User: The target is the CRISPR-associated protein Cas8a1/Cst1, subtype I-B/TNEAP, from Thermoanaerobacter sp. YS13.

Target sequence: MDEKWLWKMYFFGQELKKKFLSSKAENKITSLAYRLISALRIGDVNTFMNLIIRTYMSYNMEVPALFVSCINDRDNFCALGYSFVNGLLGTKKDEGVENSEEVVDNE

Starting nanobody, numbered sequentially: QVQLVESGGGLVRPGGSLRLSCAASGSGGSILLMGWYRQAPGKQRELVARILDGGGTNYADSVKGRFTISRDNAKNAVYLQMNSLKPEDTAVYYCNAYENGKNFNKYWGQGTQVTVSS

Predicted complex (target, then binder):
């Protein structure tokens, strides 16, 4: 799997986070992330994508074609899905910050 | 393989109405999201309206109050009622669907022409 796809998924998560923040709905980020992680734990692509589509639709957003392509790569679904969730949470180990690593809490 | 067949396009005068229909066939699963996009010559394709299997809807600002999307889940069909049509609504209208099956696949219809002219 090309590392650029992990970074693109992380970026998509960050873009969605921006929408939550600008709409003053940051308190919903953790709830969404938990539901996404629950789907990832069991490889439930359909539940994962249903949550994504509904969330994007509520913000008048289109799910990027690259996102769909990444998710349909089922061998890498969990790694790519977790990268998206890390971007949404703004958590540690994002690929653009292995140089700045110590993110103890995220907003 | 999902196939989308649009119908209901045509020529109409400003202020008139049209109803577009799109039926999906060949689905091995459920169709989560159905919708309509449009493309005028020389312009980018744009969202018109979309509807989830549970009934949640989303409209472009330019059509709110004039267009109504609906769907029949038993028929896997989506409809667009277009009222108070304006010349700027002239475009090819494409049906779109996301299938919730083995993969998430997005499907497009062939398009139906809507022309609003006096």
């Amino acid at each position: 799997m090309d590392e650029k796809w992990l970074w693109k998924m992380y970026f998509f998560g960050q873009e969605l986070k921006k929408k939550f923040l600008s709409s003053k709905a940051e308190n919903k980020i953790t709830s969404l992330a938990y539901r996404l992680i629950s789907a990832l734990r069991i490889g439930d692509v359909n539940t994962f994508m249903n949550l994504i589509i509904r969330t994007y639709m509520s913000y008048n957003m289109e799910v990027p074609a690259l996102f769909v392509s990444c998710i349909n790569d089922r061998d890498n679904f969990c790694a790519l899905g977790y990268s998206f969730v890390n971007g949404l949470l703004g958590t540690k180990k994002d690929e653009g910050v292995e140089n700045s690593e110590e993110v103890v809490d995220n907003e | 393989q999902v196939q989308l067949v649009e119908s209901g396009g045509g020529l109409v005068r400003p202020g008139g109405s049209l109803r577009l229909s799109c039926a999906a066939s060949g689905s091995g699963g459920s169709i989560l999201l159905m919708g309509w996009y449009r493309q005028a010559p020389g312009k980018q394709r744009e969202l018109v309206a979309r509807i989830l299997d549970g009934g949640g809807t989303n409209y472009a600002d330019s059509v709110k109050g004039r267009f109504t999307i609906s769907r029949d889940n038993a028929k896997n069909a989506v409809y667009l009622q277009m009222n108070s049509l304006k010349p700027e609504d002239t475009a090819v209208y494409y049906c779109n669907a996301y299938e919730n099956g083995k993969n998430f696949n997005k499907y497009w219809g062939q398009g139906t022409q809507v022309t609003v002219s006096s």

Expert: Every structure and every effect on binding here is a computed prediction, not a measurement.

User: Is the nanobody mutation pair N58→S + K102→Y expected to enhance or reduce affinity?

Expert: It is expected to reduce it. In the starting design, our template, N58 in CDR2 rests against target M57, and the backbone of K102 in CDR3 hydrogen-bonds to target R74. The variant has no reliable pose, so neither change can be singled out.

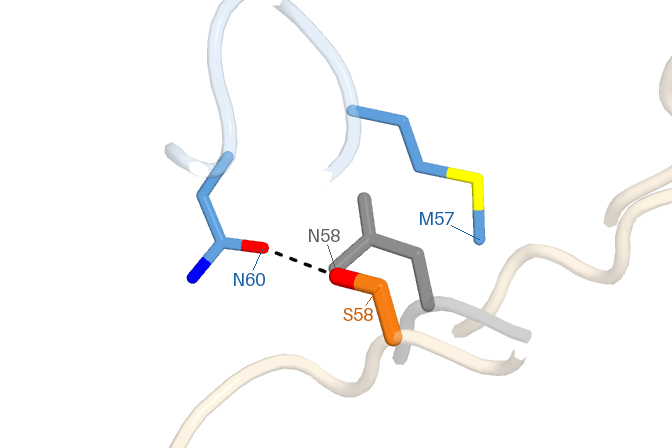
N58→S beside target M57 and N60, with the old side chain gray, the new one orange and target residues blue. Dashes in these pictures mark polar contacts in a single prediction; the discussion ignores those that don't recur across predictions.

User: Tell me whether R50→V + F104→Y affects binding.

Expert: It seems to: predicted binding weakens, and the variant cannot be placed with confidence. The template's R50 lies against target M57, hydrogen-bonds to the backbone of target M61 and forms a salt bridge with target E62. Valine's side chain can make neither polar link. Tyrosine also adds a hydroxyl where F104 meets the nonpolar target residues V45 and M49.

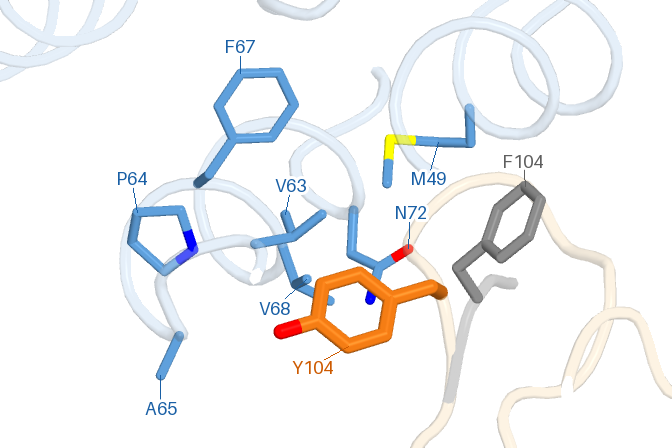
F104→Y overlaid on the template's pose, near target M49, V68 and N72.

User: Does binding survive L52→I intact?

Expert: No, it is predicted to weaken. L52 in CDR2 packs against target R54 and M57, and with isoleucine the pose becomes uncertain. The two residues are the same size, so shape probably matters: isoleucine branches closer to the backbone.

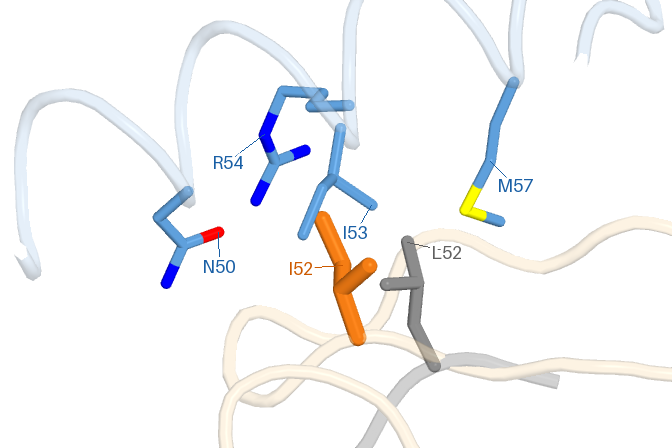
L52→I with target I53, R54 and M57.

User: Describe the change in predicted affinity from G56→Y + F104→M.

Expert: Predicted affinity falls. Tyrosine puts a large ring where G56 in CDR2 only grazes target M57, while methionine removes the ring that sits against target V45 and M49. Without a dependable pose, either could be responsible.

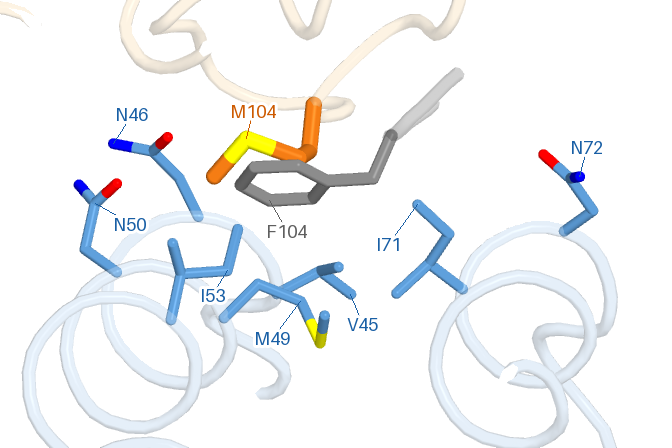
F104→M among target V45, M49 and I71.

User: Would L52→S + N58→K be a gain or a loss?

Expert: A predicted loss, with no trustworthy pose. Both original residues lean on target M57 in the template. Serine offers less nonpolar surface than leucine and lysine adds a charge, so the pair may cover that methionine poorly.

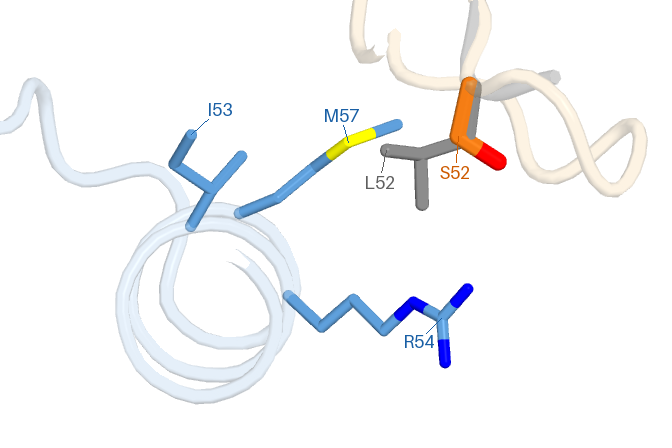
L52→S overlaid on the template's pose, near target I53, R54 and M57.

User: Would swapping the template for the N103→Q + F104→H variant improve our hit?

Expert: Yes, a large predicted improvement, and it becomes the template. Q103 keeps the packing that N103 had with target N72 and adds a hydrogen bond to it. H104 retains the backbone bond to target N72, packs against target N46, M49 and I71, and hydrogen-bonds to that N46. A polar ring plausibly suits this partly polar patch, though the two mutations share the credit.

Elsewhere, binder D53 gains a salt bridge with target R54, binder K106 bonds to the backbone of target V63, and binder N100 loses its bond to target N46.

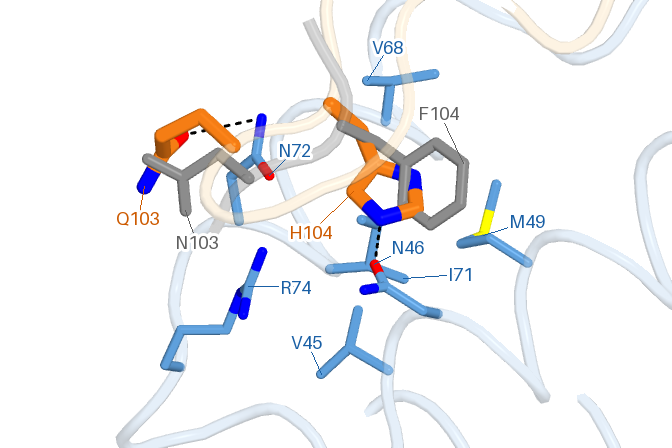
N103→Q + F104→H with target N46, M49, I71 and N72.

User: Is L32→M + I51→V + G56→A + H104→V expected to enhance or reduce affinity?

Expert: It is expected to reduce it sharply. Contacts at the first three positions hardly change. V104 touches target M49 and V68 but loses the histidine's hold on target N46 and I71. The hydrogen bonds from binder Q103 and K106 also disappear. Position 104 is the likeliest cause, though it is not isolated.

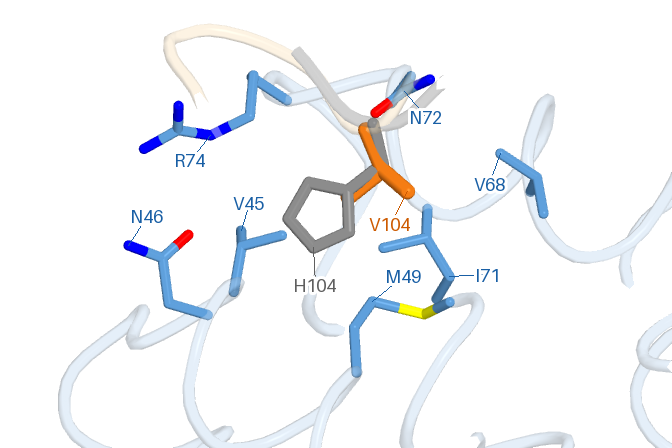
H104→V near target N46, M49, V68 and I71.

User: Tell me whether L33→F + R50→Y + G101→A + H104→Y affects binding.

Expert: It seems to: modelled binding weakens greatly, and no convincing pose emerges. In the template, L33 in CDR1 touches target M57, R50 pairs with target E62, and both H104 and the G101 backbone bond to target N46. So much is disturbed that the cause stays unclear.

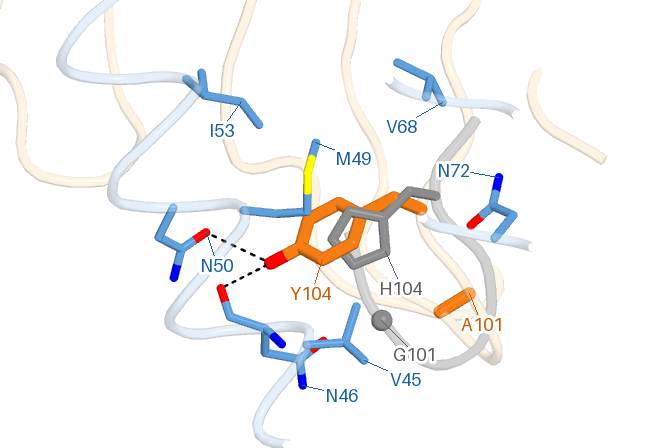
H104→Y + G101→A near target V45, N46 and M49.

User: Does binding survive G28→T + L52→M + G56→P + K106→Y intact?

Expert: Yes, it is predicted to improve, and all four carry forward. M52 adds target I53 to the leucine's contacts with target R54 and M57. Y106 keeps the bond to the backbone of target V63 and adds packing on target V68. P56 only brushes the target, and T28 makes no lasting contact.

The salt bridges from binder R50 and D53 drop out, which suggests that broader nonpolar contact can outweigh them.

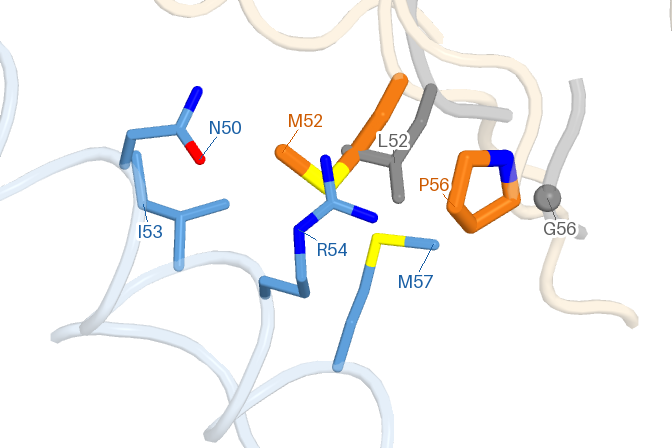
L52→M + G56→P beside target I53, R54 and M57.

User: Describe the change in predicted affinity from R50→M + H104→S.

Expert: Predicted affinity falls steeply, and the pose becomes unreliable. Methionine cannot reproduce R50's hydrogen bond to the backbone of target M61. Serine is probably too small to span target V45, N46, M49 and I71 as H104 does.

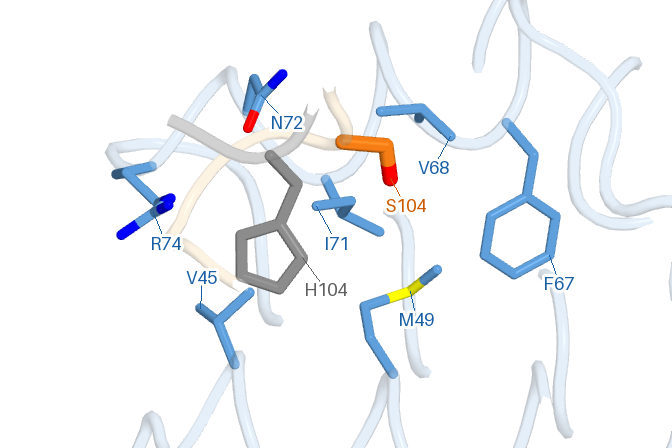
H104→S overlaid on the template's pose, near target V45, M49 and I71.

User: Would L32→I be a gain or a loss?

Expert: A predicted gain, giving a new template. L32 in CDR1 by now only skims target N50 and I53, whereas I32 packs against that isoleucine. As this is the sole mutation, a better fit to the helix is a reasonable inference.

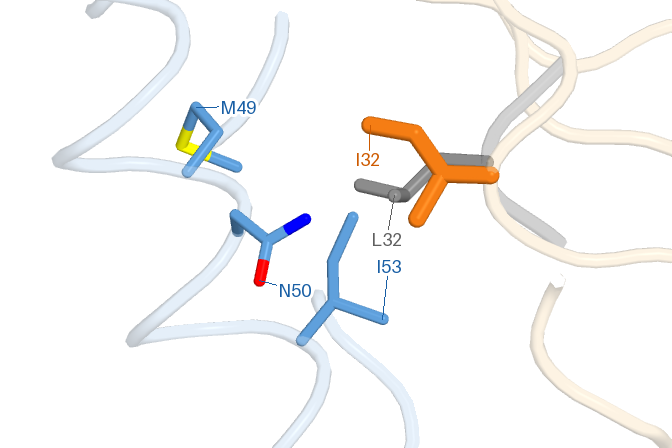
L32→I with target M49, N50 and I53.

User: Would swapping the template for the I32→Q + H104→V variant improve our hit?

Expert: No, it is a major predicted setback. Q32 still touches target I53 and adds a bond to the backbone of target N46. However, V104 again gives up target N46 and I71, binder Q103 loses its bond to target N72, and binder Y106 leaves target V63 and V68. Gains elsewhere, including binder R50's salt bridge, don't compensate. Both V104 variants loosen CDR3 similarly, suggesting that histidine helps seat the loop.

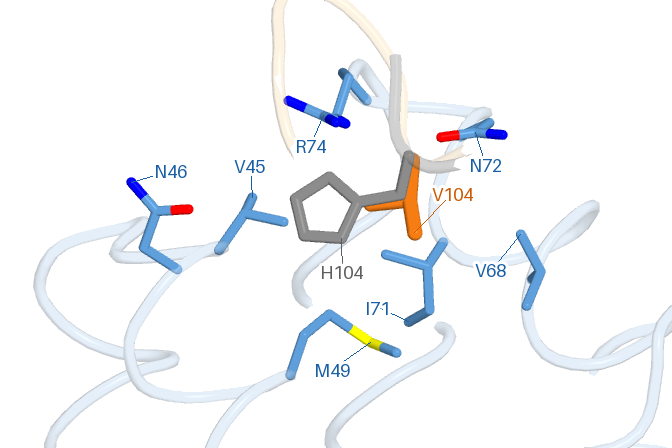
H104→V among target V45, N46, M49 and I71.

User: Is T57→L + Y106→S expected to enhance or reduce affinity?

Expert: It is expected to reduce it. Binder position 57 only grazes target M57 with either side chain. S106 loses the tyrosine's contacts with target V63 and V68, probably because it is too short. Binder R50 regains its salt bridge, but that is not enough.

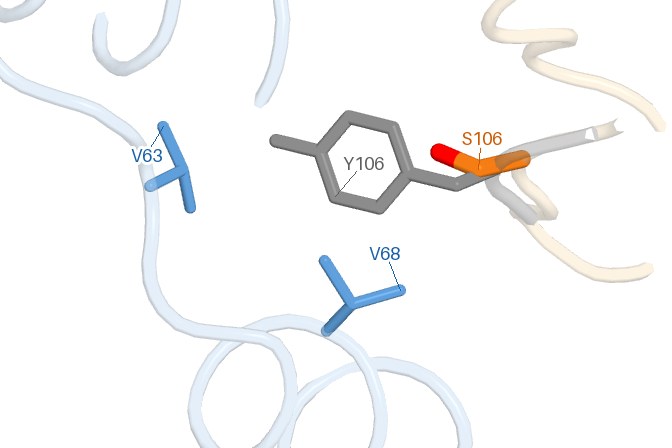
Y106→S beside target V63 and V68.

User: Tell me whether P56→F + Y106→R affects binding.

Expert: It seems to: predicted binding weakens severely, and the nanobody shifts position. Neither new residue keeps a stable contact, and binder N58 comes off target M57. Arginine may suit the target's two valines poorly, or phenylalanine may not fit where proline did.

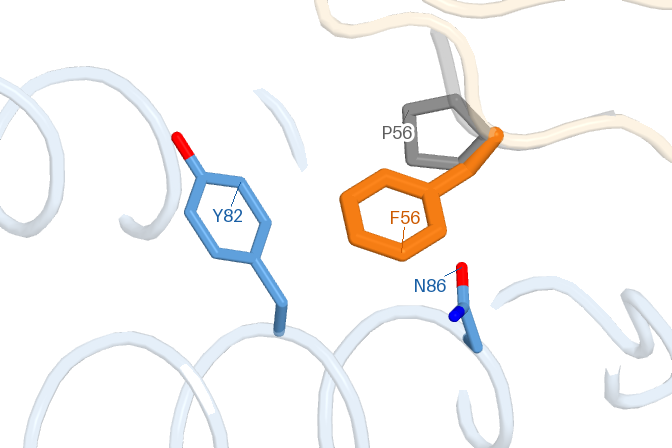
P56→F near target Y82 and N86, with the template laid onto the variant's pose.

User: Does binding survive N58→I + Q103→I intact?

Expert: No, it is predicted to weaken greatly. I58 touches target M57 and N60 but loses the hydrogen bond that N58 now makes to the latter. I103 loses the bond to target N72 and scarcely reaches it. Both changes remove an amide facing a target asparagine, which likely explains the drop.

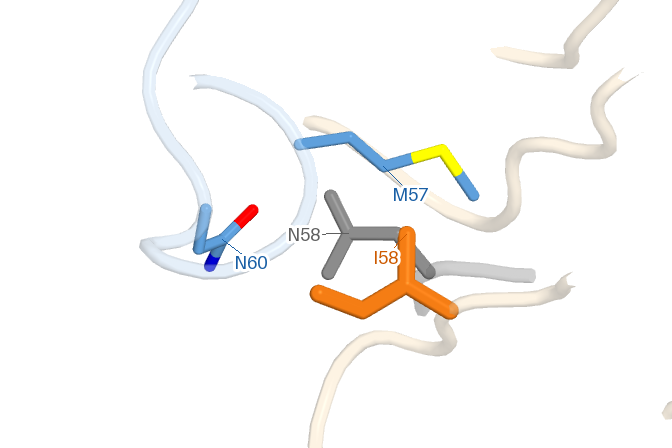
N58→I with target M57 and N60.

User: Describe the change in predicted affinity from N58→T + G101→L.

Expert: Predicted affinity falls a long way, with no credible pose. Threonine may not reach target N60 as asparagine does. G101 only brushes target R74, but leucine could crowd CDR3 or restrict its backbone.

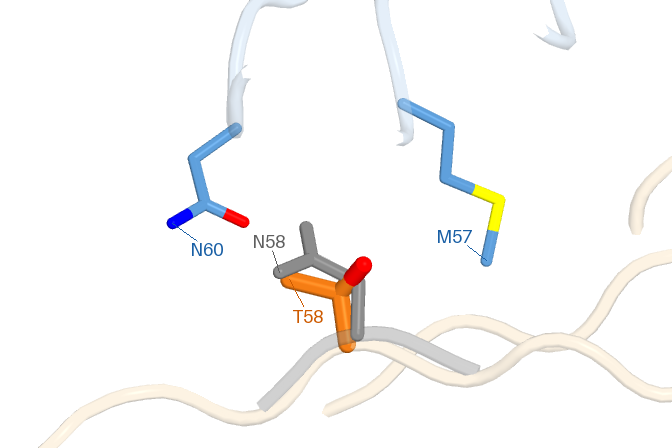
N58→T with target M57 and N60.

User: Would L33→F + R50→S be a gain or a loss?

Expert: A heavy predicted loss, leaving the placement uncertain. Phenylalanine adds bulk where L33 lightly touches target I53 and M57. Serine lacks arginine's reach to target M57 and M61. Every R50 replacement so far has unsettled the pose, though always alongside other mutations.

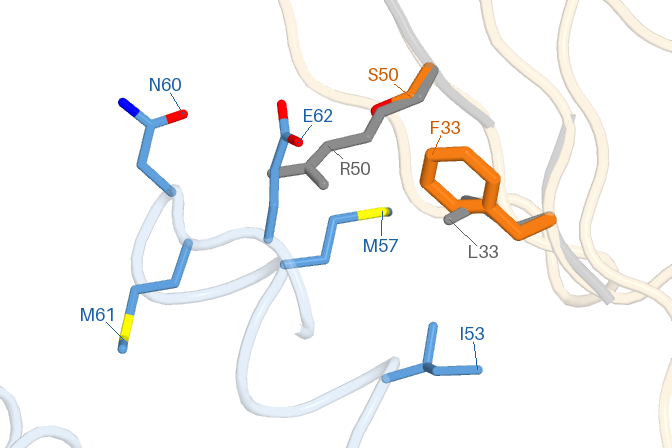
L33→F + R50→S overlaid on the template's pose, near target I53, M57, M61 and E62.

User: Would swapping the template for the N105→A + Y106→F variant improve our hit?

Expert: Yes, a predicted improvement, and it becomes the template. F106 gives up the hydrogen bond to target V63 but packs against both that valine and target V68, so the ring seems to matter more than the hydroxyl. A105, like the asparagine before it, makes only glancing contact. Binder L33 also settles on target I53, and binder R50 recovers its salt bridge with target E62.

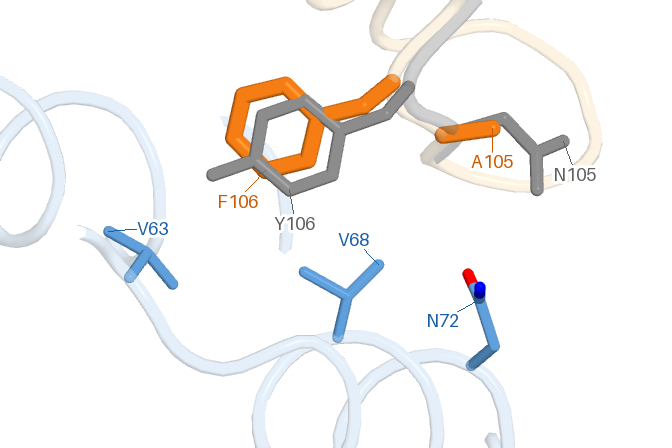
N105→A + Y106→F with target V63, V68 and N72.

User: Is L33→G expected to enhance or reduce affinity?

Expert: It is expected to reduce it sharply. Glycine removes the side chain resting on target I53, and no reliable pose remains. This lone mutation suggests that L33 supports the interface, through its packing or by steadying CDR1.

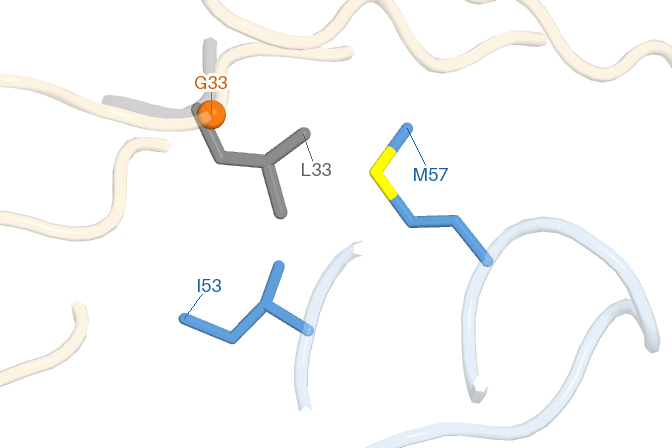
L33→G near target I53 and M57.

User: Which design is best overall, and what does this target want?

Expert: The best is the template that took on N105→A + Y106→F, with a confidently modelled interface and far better predicted binding than the start.

Final sequence: QVQLVESGGGLVRPGGSLRLSCAASGSTGSIILMGWYRQAPGKQRELVARIMDGGPTNYADSVKGRFTISRDNAKNAVYLQMNSLKPEDTAVYYCNAYENGKQHAFYWGQGTQVTVSS

It carries G28→T + L32→I + L52→M + G56→P + N103→Q + F104→H + N105→A + K106→F.

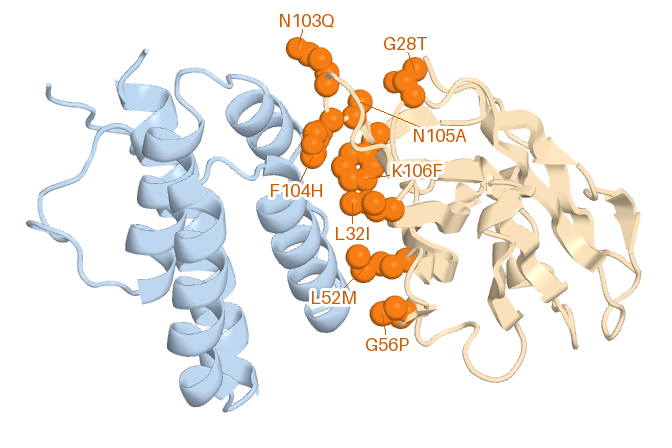
The final complex, with the target pale blue, the binder pale orange and side chains that differ from the start as orange spheres.

The predictions favor nonpolar cover for the target's helical I53, M57 and V68. Binder I32, L33 and M52 gather around target I53, with M52 also reaching target R54 and M57. Binder Y98 bridges target I53 and V68, and a ring at binder 106, phenylalanine in the best design, covers target V63 and V68.

Around that core, they favor matched polar groups: binder H104 at target N46, Q103 beside target N72, N58 at target N60, and R50 with framework Y37 at the target's M61–E62 loop. Most of these preferences rest on combined mutations or on contacts alone.

The predictions argue against glycine at binder 33 and isoleucine at 52, each tried alone. Less directly, they disfavor replacing binder R50, N58 or H104, putting aromatic bulk at 33 or 56, enlarging G101, or using serine or arginine at 106.